User: The target is a bacterial acylphosphatase: MGIVRAHVVISGRVQGVYFRSYVKERAVSMGIHGWVRNLFDGTVEAIFEGETESVHRMIAWCQRGPSAARVDHVETNWLTPLQDSTTFELRRTAAAE

The starting minibinder is: MKSSRELLEEQKEGFKKPPDKEKAVNTFINIAKDEGLFRGKENDPEFLKKIKELKKKAIEKAKKGELSFDKLIEEALKIIEA

A model of the two together, with the target as the first chain:
Amino acid sequence: MGIVRAHVVISGRVQGVYFRSYVKERAVSMGIHGWVRNLFDGTVEAIFEGETESVHRMIAWCQRGPSAARVDHVETNWLTPLQDSTTFELRRTAAAE
Amino acid sequence: MKSSRELLEEQKEGFKKPPDKEKAVNTFINIAKDEGLFRGKENDPEFLKKIKELKKKAIEKAKKGELSFDKLIEEALKIIEA
């Protein structure tokens, strides 16, 4: 039972449905650290770092998303944990890289 | 606290090279909603109708190659600040 870090990009009709707010609420309750933001290409991007089971549960929820969302794809890339934060942040909208 | 104009102008910078201007209009409106610009008006049917009409007109202009984000911002501000 270790710490994992995931970079996640969520595609579909996922903006305009308060996706970031739902993610933050769940991250706080699950002890997940990182951030979530909208990208100008229409996607939602996040970093999730926390206990393995918690992060997998969060990613599974992102495949459904808020009731108003239509999630078409969740791209997940696993990263080396950094443990560089103790919070979960709503970040401002950014350009896709 | 940033004004509605400042927030919309910042969003415009994110659309400097949109490959699909119709998608860009939808994204612009959705991001404005997510950033809180509809606060206090989310349940006002007249406000929502005006936003829907703005989006429809902007998409029509985009299909004709006539979309201006400067004009979109001004029209959105008239609705948001009404």

Advisor: All structures and binding outcomes here are computed predictions, not measurements.

User: With the starting design as the reference, does the binder change T27->I send predicted binding up, down, or leave it flat?

Advisor: Up. In the binder's second helix, T27 only grazes target Q15, F40 and G42, whereas isoleucine settles against G42. Glycine has no side chain, so a larger nonpolar residue can probably cover its exposed backbone more closely. This mutant becomes the reference.

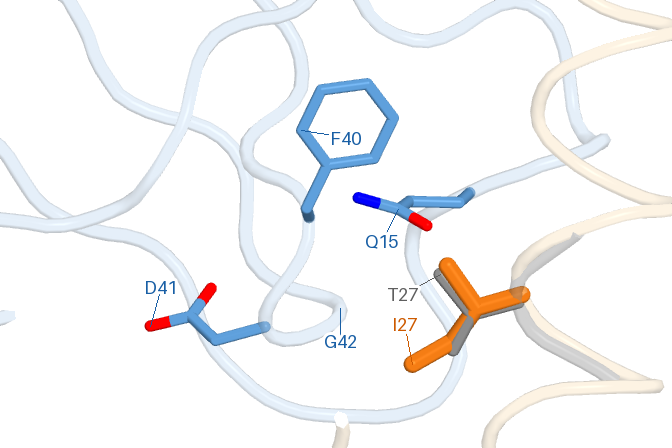
Binder change T27->I, with the old side chain in gray, the new one in orange, and target Q15, F40, D41 and G42 in blue. Here and below, any dashes link polar atoms that lie close in one sampled model; a bond that most other predictions lack is treated as absent in the text.

User: Claim: the E35->Q mutant binds better than the reference. Agree or disagree?

Advisor: Disagree; it is predicted to bind far worse. Binder E35, on the second helix, forms a salt bridge with target R20 and hydrogen bonds to the backbone and side chain of target T93. With glutamine, the binder has no reliable placement. The shape is nearly unchanged, which points to the lost negative charge. E35 stays.

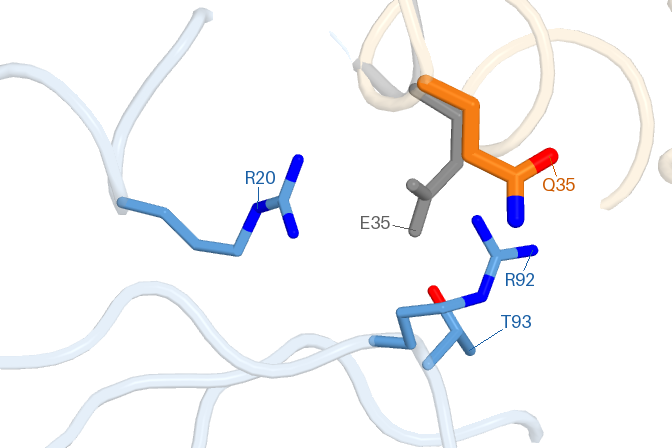
E35->Q, overlaid on the reference pose, with target R20, R92 and T93.

User: How should D34->N rank against the reference?

Advisor: Far below it in predicted binding. Binder D34, also on the second helix, hydrogen bonds to the backbone of target G16, V17 and Y18 and to target N38, while its own backbone bonds to target R20. Asparagine yields no convincing complex. The target loop probably cradles the carboxylate with backbone NH groups, an arrangement that suits a neutral amide poorly. D34 is kept.

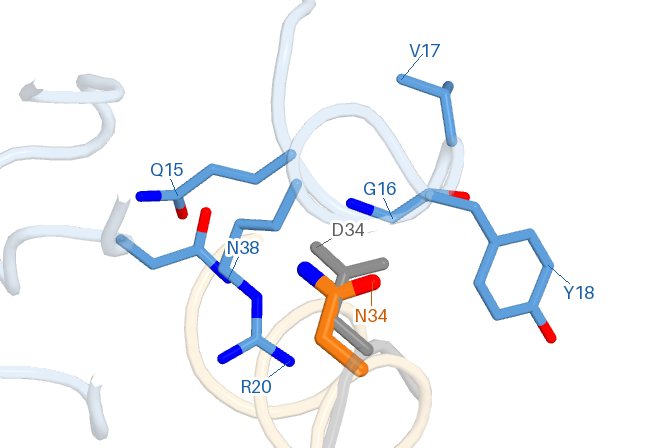
D34->N, laid onto the reference pose, with target Q15, G16, V17, Y18, R20 and N38.

User: Up, down, or flat: what does N30->L do?

Advisor: Predicted binding goes sharply down. In the second helix, binder N30 lies against target Q15 and G16, and with leucine the docking becomes uncertain. A bulkier, nonpolar side chain may fit badly so close to the loop's polar backbone. The change is dropped.

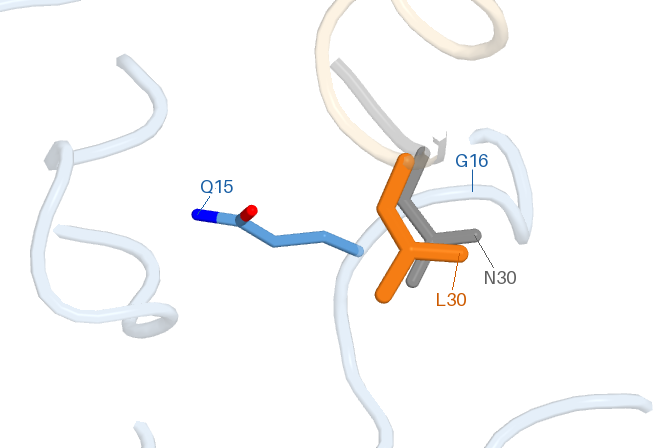
N30->L beside target Q15 and G16.

User: Suppose I claim that I31->A improves on the reference. Do you agree?

Advisor: No, the prediction is far weaker binding. Binder I31 reaches from the second helix to target F40 and T93, and the alanine mutant finds no dependable binding position. Trimming the side chain to a methyl group likely leaves a gap in the hydrophobic packing. I31 remains.

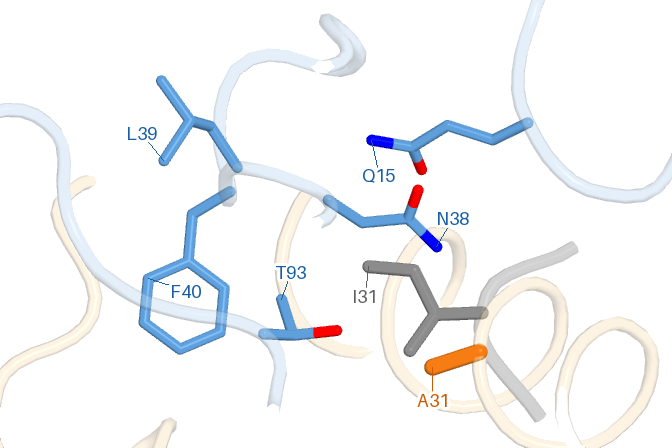
I31->A among target Q15, N38, L39, F40 and T93.

User: Where does Q11->K + E35->L rank?

Advisor: Far below the reference, by prediction. Binder Q11, in the first helix, rests on target F40, while binder E35 holds target R20 and T93. The mutant cannot be placed with confidence. Losing the acid could be enough, given E35->Q, but the lysine's effect cannot be separated out. Neither change is kept.

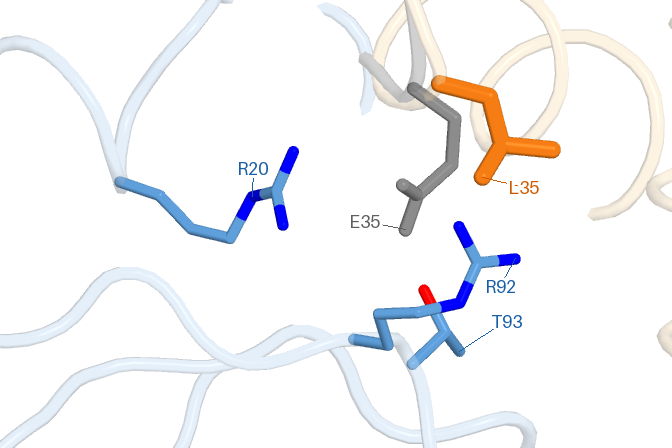
E35->L, superimposed on the reference pose, with target R20, R92 and T93.

User: Does P19->G move binding up, down, or neither?

Advisor: Down, in the prediction. Binder position 19 sits in a loop, and neither residue there makes lasting contact with the target, so the contacts do not explain the result. Glycine may loosen a loop that proline stiffens. P19 stays.

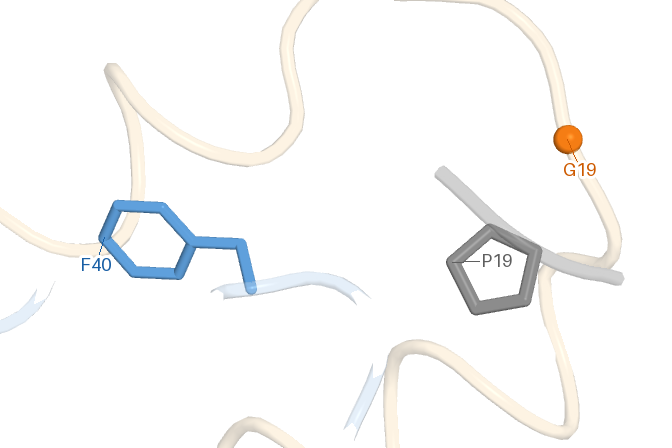
P19->G shown with target F40.

User: Agree or disagree: K2->L makes a better binder?

Advisor: Agree, it is predicted to bind better. Binder K2, in the loop at the start of the chain, puts a positive charge near the positive target R92. Leucine lies against that arginine instead, so the gain plausibly comes from removing repulsion, perhaps helped by packing. This is the new reference.

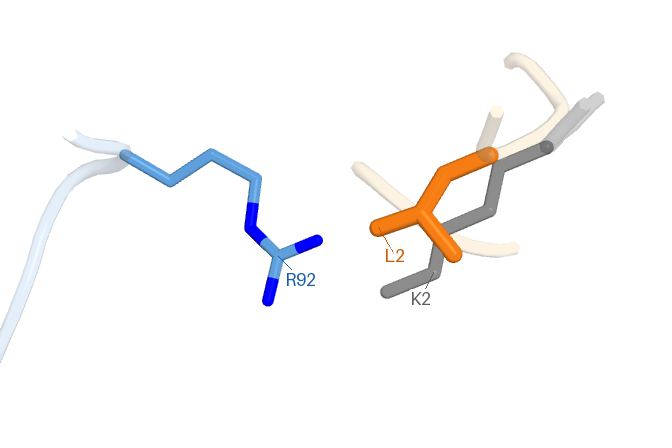
K2->L next to target R92.

User: How does K33->G rank against that reference?

Advisor: Below it in predicted binding. From the second helix, binder K33 hydrogen bonds to the backbone of target G16 and lies along target G16 and Y18. Glycine keeps none of these contacts, and the neighboring binder D34 also loses its packing with G16 and its hydrogen bond to the Y18 backbone. The side chain probably helps seat the helix against this loop, and glycine may weaken the helix itself. K33 is retained.

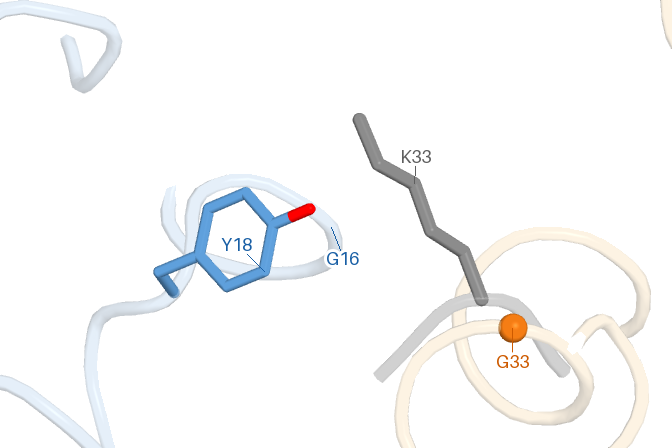
K33->G with target G16 and Y18.

User: Is binding up, down, or flat with L7->M?

Advisor: About flat, as computed. At this position in the binder's first helix, leucine and methionine both just brush target R92. Exchanging similar nonpolar side chains at the fringe seems to matter little, and the reference keeps L7.

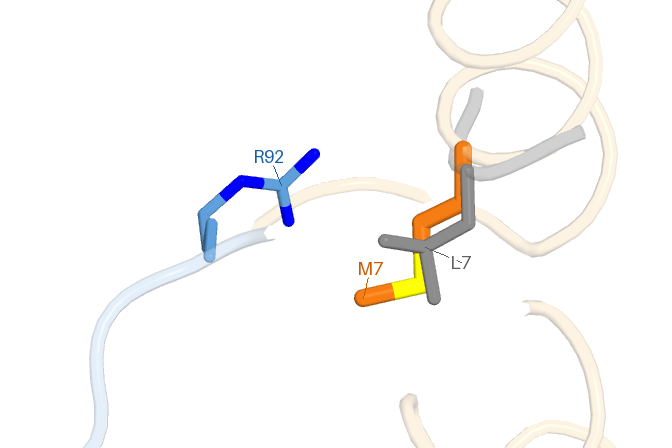
L7->M near target R92.

User: Claim: the K33->I mutant is a better binder than the reference. Do you agree?

Advisor: I disagree; its modelled binding is far worse. Lysine gives the binder a hydrogen bond to target G16 and contact with target Y18, whereas isoleucine leaves it without a trustworthy bound position. Because even glycine does less harm, lost contacts are unlikely to be the whole story. Isoleucine branches right beside the backbone and may crowd the target loop. K33 stays.

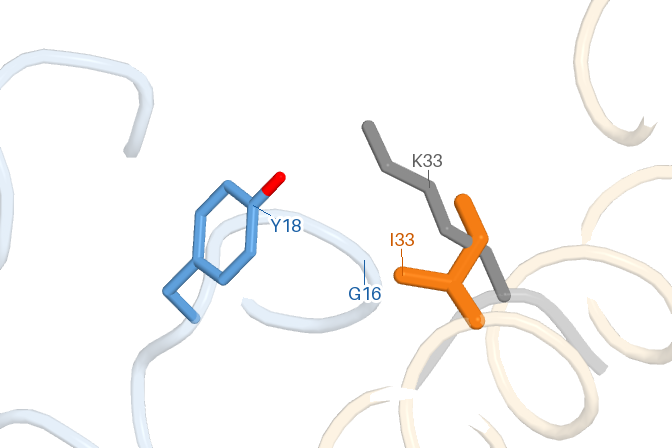
K33->I alongside target G16 and Y18.

User: Where would you place F15->L relative to the reference?

Advisor: Above it, according to the prediction. Binder F15, in the first helix, rests against target F40, and leucine does the same. Elsewhere, binder E35 loses its hydrogen bond to the backbone of target T93, so the contacts offer no clear reason for the gain. The smaller hydrophobic side chain may simply fit more comfortably beside the F40 ring. L15 is carried into the reference.

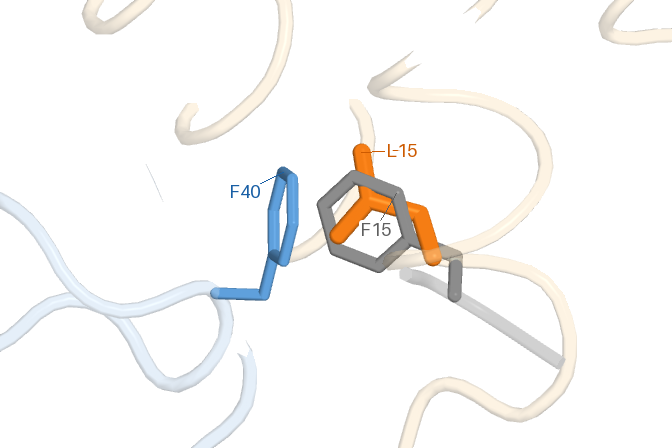
F15->L beside target F40.

User: Answer with up, down, or flat: how does Q11->I + P18->L affect binding?

Advisor: Predicted binding goes up. Binder Q11 sits against target F40, while isoleucine only skims it. Binder P18, in a loop, has no consistent contact with the target, but leucine there just reaches F40. Binder E35 also regains its hydrogen bond to the target T93 backbone, and binder D34 loses the one to the target V17 backbone. A more nonpolar rim around F40 could be helping, though the contacts are light and neither change can be credited alone. Both join the reference.

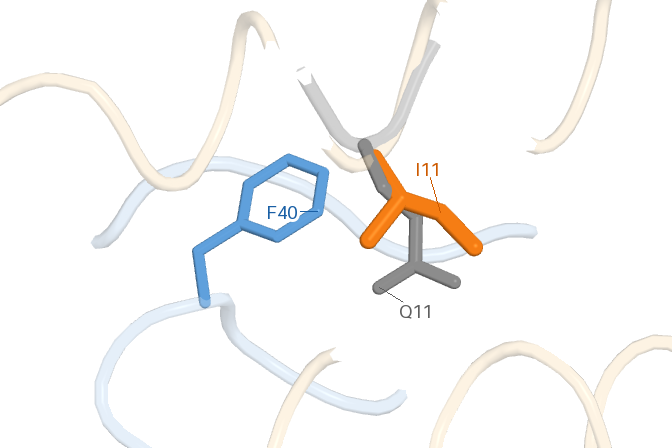
Q11->I with target F40.

User: Would you agree that D34->Q binds better than the reference?

Advisor: No, it is expected to bind far worse. Binder D34 still hydrogen bonds to target N38 and to the backbone of target G16 and Y18, and with glutamine no credible complex emerges. Glutamine is both neutral and longer. Together with D34->N, this suggests that the loop needs the charge, although whether it would accept a longer acid is untested. D34 remains.

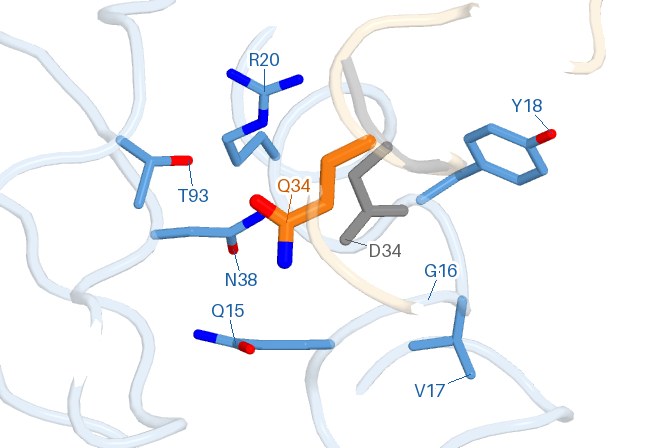
D34->Q, overlaid on the reference pose, with target Q15, G16, V17, Y18, R20, N38 and T93.

User: How should K33->F be ranked?

Advisor: Roughly level with the reference in predicted binding. Phenylalanine covers target G16 and Y18 as lysine does, but without the hydrogen bond to G16. Binder D34 again loses its packing with G16 and its bond to the Y18 backbone. The ring's contact may offset those losses, which glycine cannot do. A positive charge therefore looks dispensable here, and both tolerated residues have long side chains that, unlike isoleucine, are unbranched at the first carbon. The reference keeps K33.

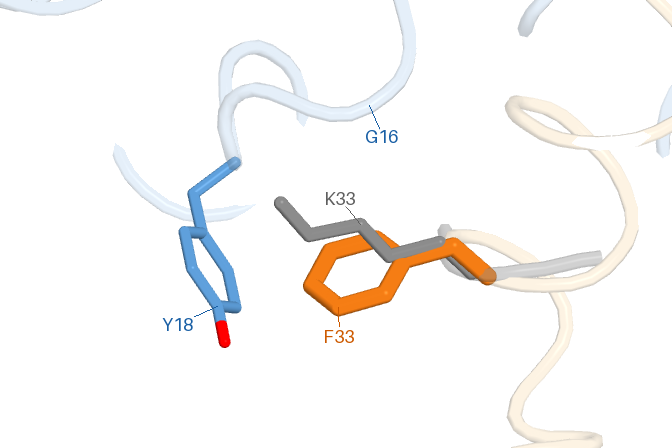
K33->F next to target G16 and Y18.

User: Up, down, or flat for E35->V?

Advisor: Steeply down, as modelled. Valine is short and uncharged, so its side chain can supply neither the salt bridge to target R20 nor the hydrogen bonds to target T93, and the binder's placement becomes unreliable. As with glutamine and leucine at this position, the missing carboxylate is the likely cause. The change is discarded.

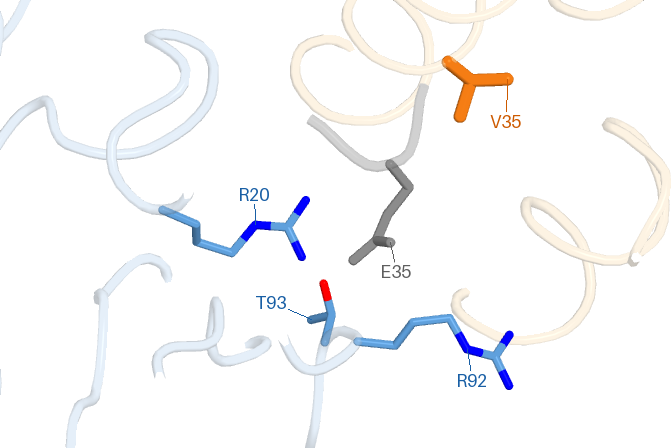
E35->V, laid onto the reference pose, with target R20, R92 and T93.

User: Claim: L2->I improves on the reference. Agree or disagree?

Advisor: Disagree; the two are predicted to be about equal. In the current reference, binder L2 makes only glancing contact with target R92, and so does isoleucine. Binder D34 loses its hydrogen bond to the target Y18 backbone, at no evident cost. This fits the idea that avoiding a positive charge at position 2 matters more than the exact nonpolar shape. L2 stays.

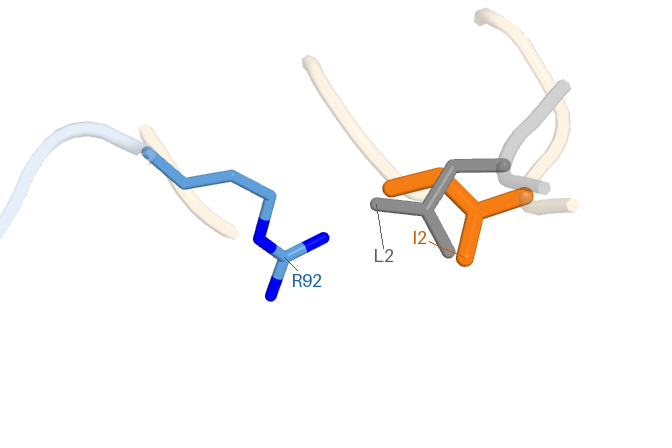
L2->I near target R92.

User: Where does G14->N + E35->Q stand against the reference?

Advisor: Far below it in computed binding. In the reference, binder G14 on the first helix lightly touches target F40, and binder E35 engages target R20 and T93. The mutant docks differently: its N14 lies against target W78 and hydrogen bonds to it, while the backbone of its Q35 bonds to target R64. These contacts belong to another arrangement and are not additions to the original interface. E35->Q is very damaging alone and could account for the drop, so the effect of G14->N remains unknown. Neither is kept.

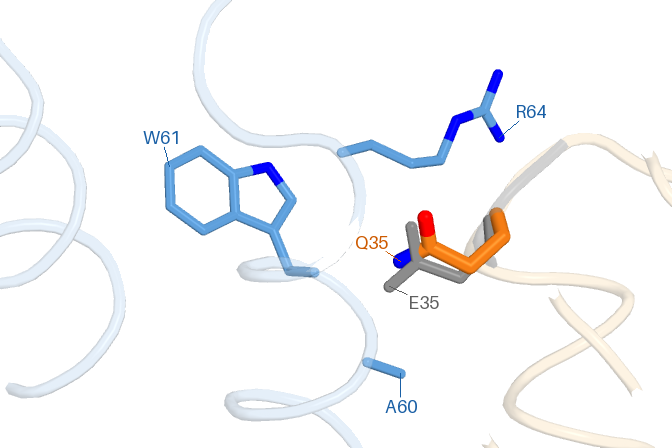
E35->Q, with the reference binder laid onto the mutant's pose, near target A60, W61 and R64.

User: Does I27->Q take binding up, down, or leave it flat?

Advisor: Down, by prediction. Binder I27 now lies across target F40, D41 and G42. Glutamine gives up that packing and hydrogen bonds to target Q15 instead. The polar contact apparently does not repay the lost nonpolar cover, which agrees with isoleucine also ranking above threonine here. I27 is retained.

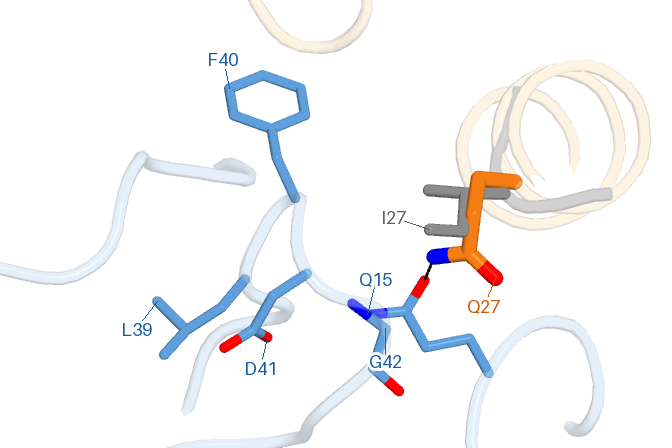
I27->Q among target Q15, L39, F40, D41 and G42.

User: Which design is best overall?

Advisor: The one carrying K2->L + Q11->I + F15->L + P18->L + T27->I. It is predicted to bind far better than the starting design, and its interface is modelled with confidence. Its sequence is: MLSSRELLEEIKEGLKKLPDKEKAVNIFINIAKDEGLFRGKENDPEFLKKIKELKKKAIEKAKKGELSFDKLIEEALKIIEA

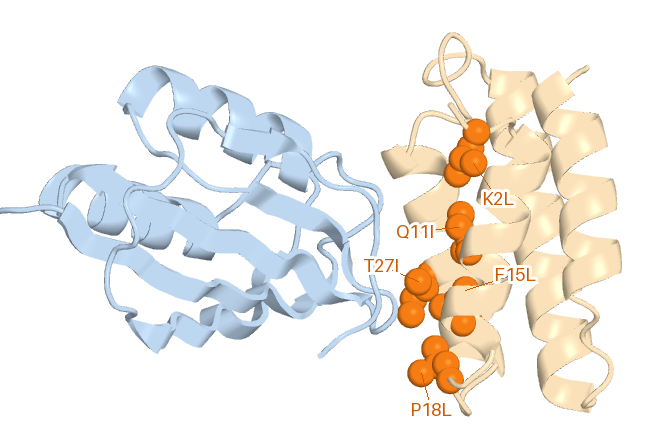
The whole final complex, with the target in pale blue, the binder in pale orange, and side chains that differ from the start as orange spheres.

User: What does this target want from a binder?

Advisor: The predictions favor a helix that presents two adjacent acids. Binder D34 meets target N38 and the backbone of the target loop from G16 to Y18, while binder E35 pairs with target R20 and hydrogen bonds to target T93. Beside that loop, they favor asparagine over leucine at binder position 30, and lysine or phenylalanine at 33 to cover target G16 and Y18.

Around target F40, they favor medium-sized hydrophobic side chains: isoleucine at binder positions 27 and 31, leucine at 15, and I11 with L18 as a pair. Near target R92, leucine or isoleucine suits binder position 2. Binder E10 also forms a salt bridge with R92, and binder K23 hydrogen bonds to the target D41 backbone, but no mutant tests how much either matters.

The predictions argue most strongly against neutralizing D34 or E35, even with the matching amide, shrinking I31 to alanine, or putting leucine at 30 or isoleucine at 33. They also disfavor glycine at binder positions 19 and 33, a polar side chain at 27, and a positive charge at 2, close to target R92.